# Mutating a minibinder against the G domain of Obg

A surface that mixes exposed hydrocarbon with charged side chains poses a chemical problem: a binder must cover the greasy parts without stripping water from polar groups that gain no partner in return. The target here, the G domain of the GTPase Obg from Dechloromonas aromatica, offered such a surface, rich in arginine and lysine and spread over helices, strands and loops.

Target sequence: ADVGLLGLPNAGKSTLIRAISSARPKVADYPFTTLHPNLGVVRVDDEKSFVMADVPGLIEGAADGAGLGIRFLKHLQRTRILLHLVDIAPIDPDSDPVRDAKAIVGELIKHDPDLANKPRWLVLNKLDLIPEEDREAAVKNFIKAYKKATKYDGPVFPIAAINGEGTKPLIYAISEALE

Starting minibinder, 94 residues: EVEIDINEDEDGNPGGLLAFFENKDGEDFYVTSNIYVSDDPDSDDVIVEVYLIKEDPNNKVLLEETLTFPPGTSPKEIKKAVKKAVKKIIKEYQ

Structure prediction before any mutation:
């Protein structure tokens, strides 16, 4: 995979893969196609594409008898960019997105330090759940708190994966970085 | 000698990584899919795009095959057709 996804299970990783892979979005709740993809091809234009994967989801699938085995897991080391997907509008009032995002990075470092050394970009998801007038402040407040807590100085991409908002700038930035 | 294993999501639909294989020259390849409902306003067909990708630093897509299924096609039927397509790809590129 060219790009790996990090984040809590509910951060929207599968939704992002579905929304920006070669598929065009349709009504999300079509029951026959309730899929949880852990890998997809993202087309940038007619001649360029990249592969995006939910790395933990692929590892779990292999362990559950998916049968593709350790050989493919070794090739996940070719990941060049990590996208750290964060739900900045959690429904659970006990959730702390800054703390949880920091904890996810801590777990990555502990269990896979080579992957943790890859470039990591912050993607703030679920803007659709925030009233439009409040979105700019919510994003700015998260970034301020997260930079203070972690010293993060990389790019930040605010998006709503469910409807594709903000995903094109993300795709173009990824494509440019992979060149 | 090539191992083919069709991954399924929690509902039994094929999704994501479908196969991994090595050709005679030791080059690695994998097959993946995207699945979605058609965005054609006149259709509710289920679309499966099957991709053959060379596993190297470029991850170049070598082949794209599109499978189309009527609405209501069972996950089992979709899986069977996808597996057939994957076997054909492997036979051709191995």

All structures and binding effects described here were predicted by computation, and none was measured. Each mutant was made from the best design so far, the incumbent, and compared with it.

## G16T

G16T appeared to leave predicted binding unchanged and was not kept. G16, in the binder's second strand, had only grazed target N38 and L39. Threonine adds a branched side chain, but the mutant could not be placed reliably on the target, so its contacts remained unknown.

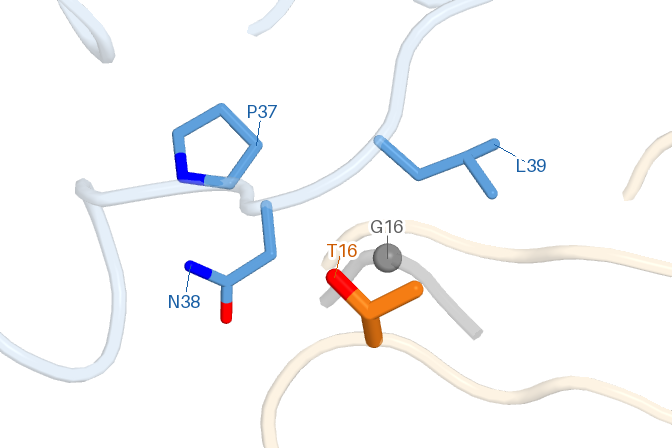
G16T beside target P37, N38 and L39, with the old side chain in gray, the new one in orange and target residues in blue. These views use one predicted model apiece and draw its polar contacts as dashes; some don't hold up in repeat predictions, and the text doesn't count them.

## T32Y

The T32Y mutant was predicted to bind less tightly than the incumbent. T32, in the binder's third strand, had rested against target L39. A tyrosine ring may have been too bulky there, although no dependable model of the complex was available to check this.

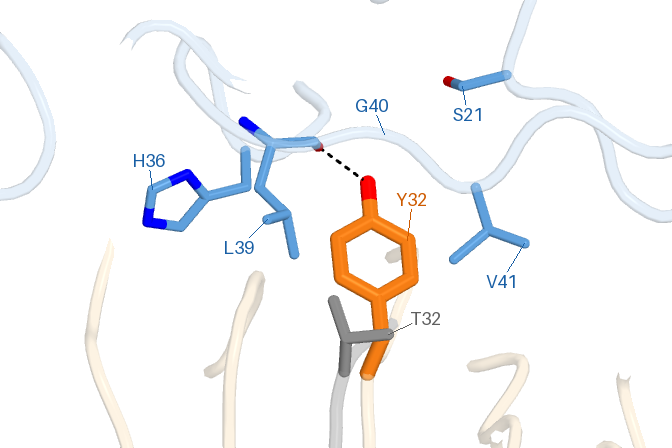
T32Y with target S21, H36, L39, G40 and V41.

## D28E and P71A

In the calculations, D28E and P71A together appeared neutral, and neither was retained. Binder D28, in the third strand, had touched and hydrogen-bonded to target H75, whereas the longer E28 formed a salt bridge with target K74. One polar contact may simply have replaced another. Binder loop position 71 made no lasting contact as either proline or alanine.

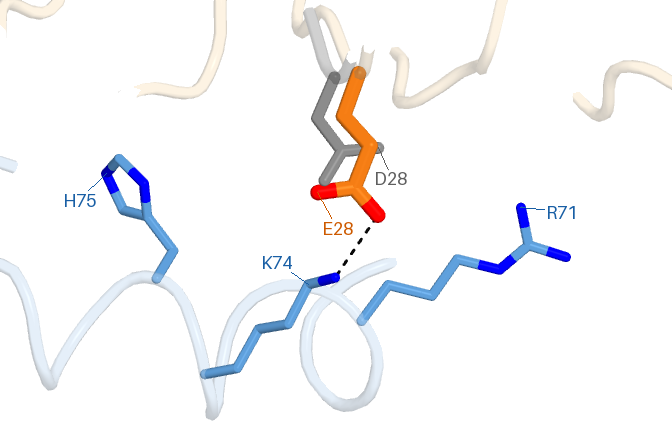
D28E with target R71, K74 and H75.

## Y51F

Y51F appeared to improve predicted binding, and this mutant became the incumbent. In the binder's fourth strand, Y51 had lain against target V41, while F51 covered both V41 and R43. Removing the hydroxyl plausibly let the ring settle against valine and the hydrocarbon stem of arginine without the cost of dehydrating a polar group. Binder N13 also gained contact with target F32.

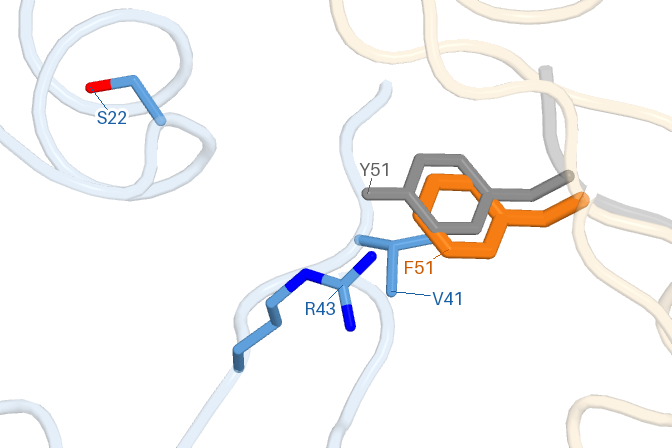
Y51F with target S22, V41 and R43.

## D5Y

The modelled complex with the D5Y mutant was about as tight as the incumbent's, so D5 stayed. This aspartate, in the binder's first strand, had touched target G67 and L68 and hydrogen-bonded to the G67 backbone. Tyrosine kept only the L68 contact. Binder N7, D9 and N13 gained hydrogen bonds, but binder L17 left target L68 and F72, so gains and losses may have cancelled.

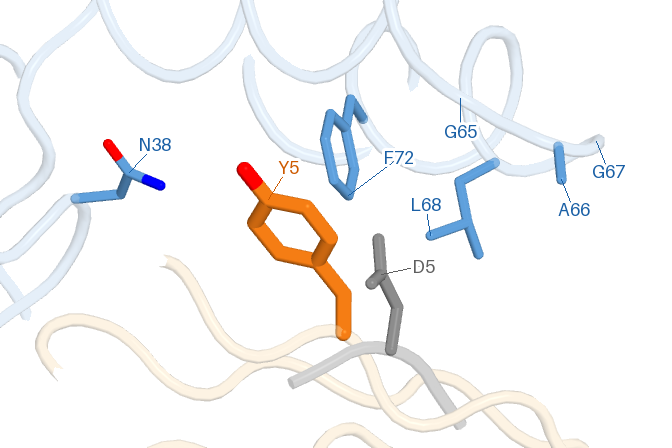
D5Y with target N38, G65, A66, G67, L68 and F72.

## D5Y and G15V

According to the predictions, D5Y combined with G15V boosted binding, and both were carried forward. G15, in the binder's second strand, had lacked a steady partner, but V15 packed against target Y30. The binder shifted: its Y5 now touched and hydrogen-bonded to target H36, and its L18 met target L39 and F72, while a few other contacts lapsed.

Because D5Y alone had been neutral, valine evidently made the difference, perhaps through its new contact or by stiffening the strand. Whether it needed Y5 was not settled, since G15V was never tried with D5.

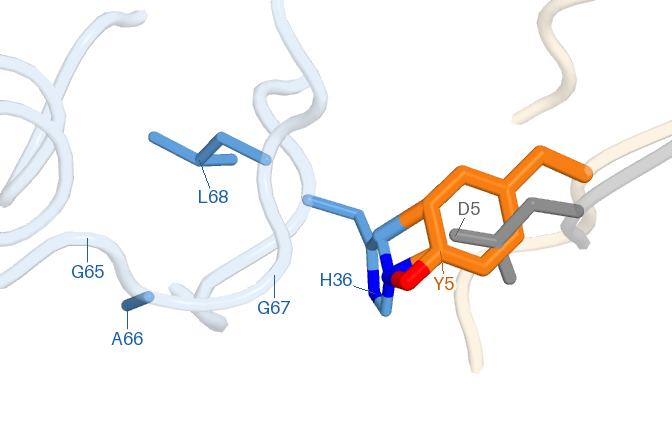
D5Y in the double mutant, with target H36, G65, A66, G67 and L68.

## D39W

D39W appeared to impair computed binding. Binder loop residue D39 had brushed target A23 and R24, and tryptophan made equally slight contact with target D29 and P31. The binder moved, and its Y5 and N7 lost their packing against target H36. The large ring apparently found no pocket to repay that rearrangement.

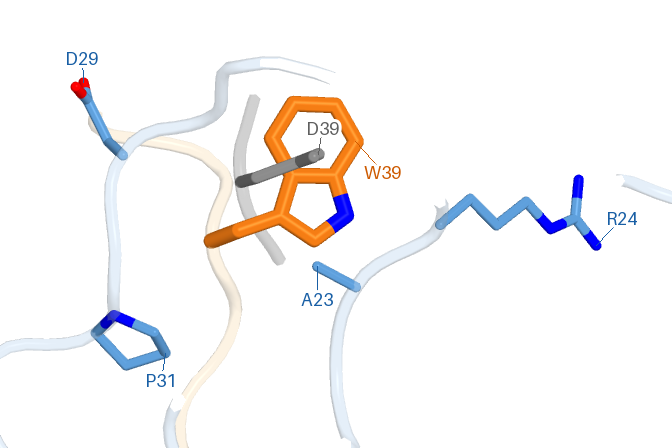
D39W with target A23, R24, D29 and P31.

## L62I

The L62I mutant was expected to bind about as tightly as the incumbent and was set aside. Neither isomer, in the binder's fifth strand, engaged the target consistently, which probably explains the tolerance. A few contacts changed elsewhere without a net effect.

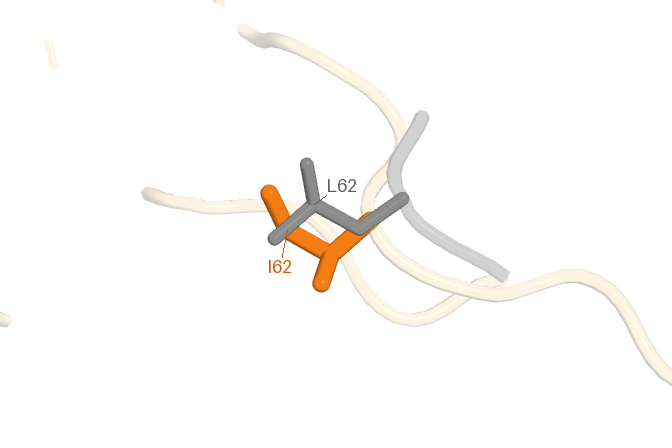
L62I, with no target residue near enough to be drawn.

## Y5L

In the models, Y5L appeared neutral, and the incumbent kept Y5. Like tyrosine, leucine packed against target H36, and it hydrogen-bonded to that residue through its own backbone. An aromatic ring and a hydroxyl therefore seemed dispensable at binder position 5.

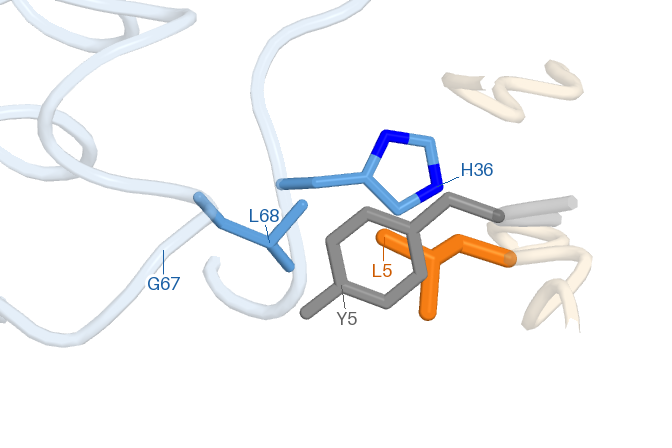
Y5L with target H36, G67 and L68.

## V15G and F51Y

Together, V15G and F51Y appeared to weaken predicted binding severely. These reversions removed the valine that had met target Y30 and restored a hydroxyl to the ring beside target V41 and R43. No trustworthy arrangement of the complex emerged. The loss agreed with the earlier gains at both positions, although this mutant alone could not apportion it.

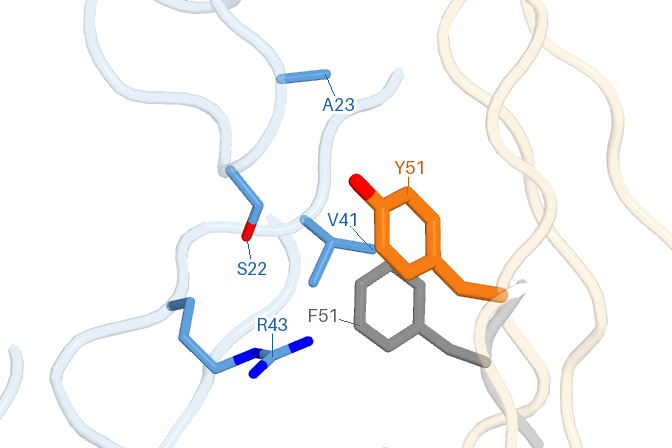
F51Y with target S22, A23, V41 and R43.

## D40E

The complex with the D40E mutant was predicted to be less tight than the incumbent's. The mutation lengthened a binder loop side chain without changing its charge, and neither form held a target contact. Elsewhere, binder F20 and E55 lost packing against target H75 and R78, respectively, but other contacts formed. The contacts did not clearly explain the decline.

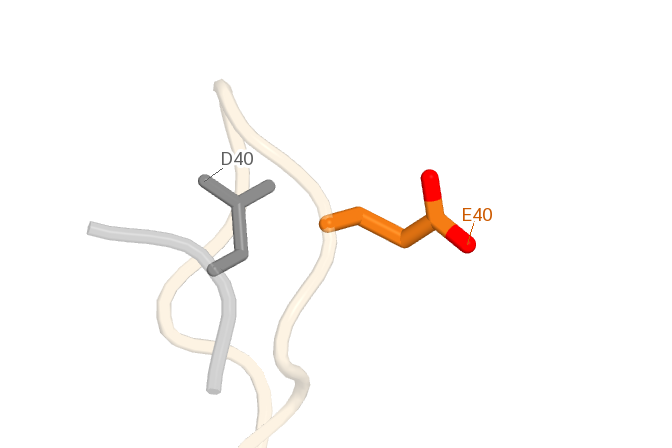
D40E, with no target residue within drawing distance.

## T32L and E55D

By computation, T32L with E55D appeared neutral, and neither was adopted. Binder L32 extended the threonine's contact with target L39 to G40 and V41. In a binder loop, D55 preserved the glutamate's salt bridge to target R71 and hydrogen bond to H75. It exchanged packing against target H75 and R78 for a salt bridge and a backbone hydrogen bond to R78. Binder N34 and V37 lost contacts, possibly offsetting these additions, and the two mutations' separate effects remained unknown.

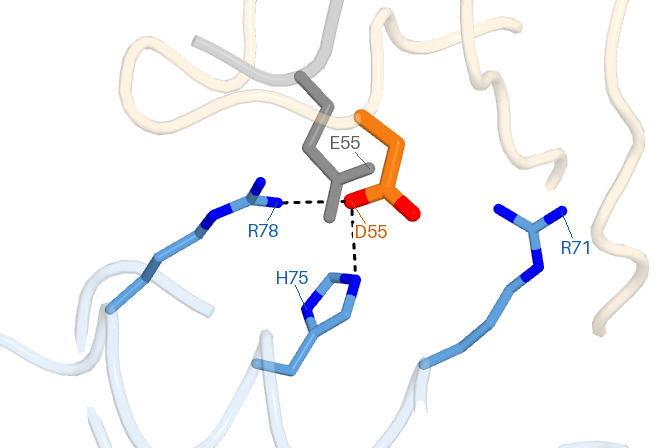
E55D with target R71, H75 and R78.

## N34H

N34H appeared to impair modelled binding. N34, in the binder's third strand, had touched target S21 and hydrogen-bonded to the backbones of S21 and V41. Histidine retained these interactions and added packing against V41, so the local contacts did not explain the loss. The ring may have strained the fit, as binder Y36 parted from target S22.

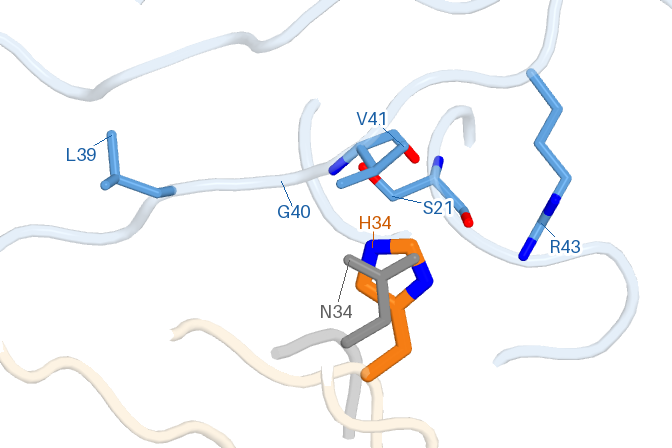
N34H with target S21, L39, G40, V41 and R43.

## P57E

The P57E mutant was predicted to bind more tightly than the incumbent and replaced it. Binder loop residue P57 had skimmed target D2, R78 and R80, whereas E57 only grazed R78, and binder E55 lost its packing against that arginine. No new contact accounted for the gain. Longer-range attraction to the basic surface, or relaxation of the loop without proline, may have contributed.

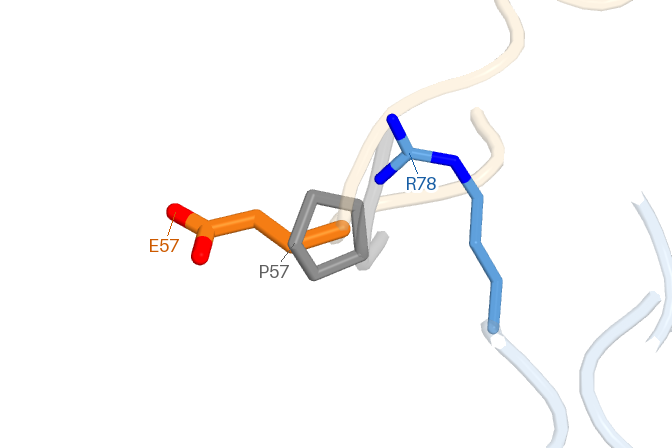
P57E beside target R78.

## The design with D5Y, G15V, Y51F and P57E

The best design carried these four mutations and was predicted to bind far better than the starting minibinder, with moderate confidence in its modelled interface.

Final sequence: EVEIYINEDEDGNPVGLLAFFENKDGEDFYVTSNIYVSDDPDSDDVIVEVFLIKEDENNKVLLEETLTFPPGTSPKEIKKAVKKAVKKIIKEYQ

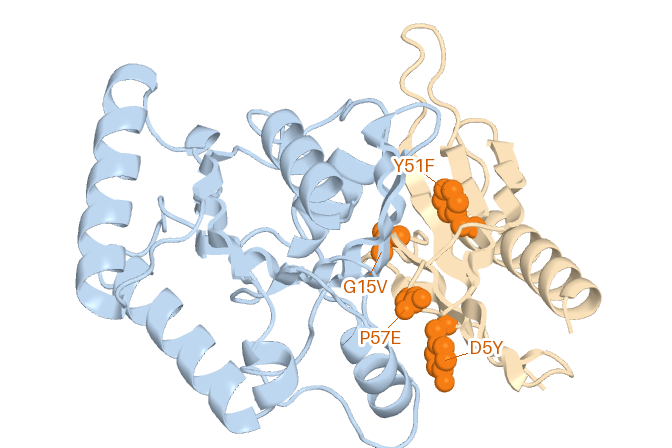
The whole final complex, with the target in pale blue, the binder in pale orange and side chains that differ from the start as orange spheres.

## What this target wants from a binder

The predictions favored hydrophobic contacts bordered by acidic groups. Binder L18, F20 and Y30 together covered target L39, L68, F72 and H75, while binder D44, E49, E55 and E64 formed salt bridges with target K26, R43 and R71. Of these binder positions, only 55 was mutated, so their importance rests mainly on the structures.

Among the mutated binder positions, the models preferred phenylalanine to tyrosine at 51, against target V41 and R43, and asparagine to histidine at 34, beside the target backbone. They favored glutamate at 57, near target R78, and valine at 15, although its contact with target Y30 was not evident in the final complex. Position 5 accepted tyrosine or leucine against target H36.

The predictions argued against large aromatic residues at binder positions 32 and 39, against glutamate at 40, and most strongly against restoring glycine at 15 together with tyrosine at 51.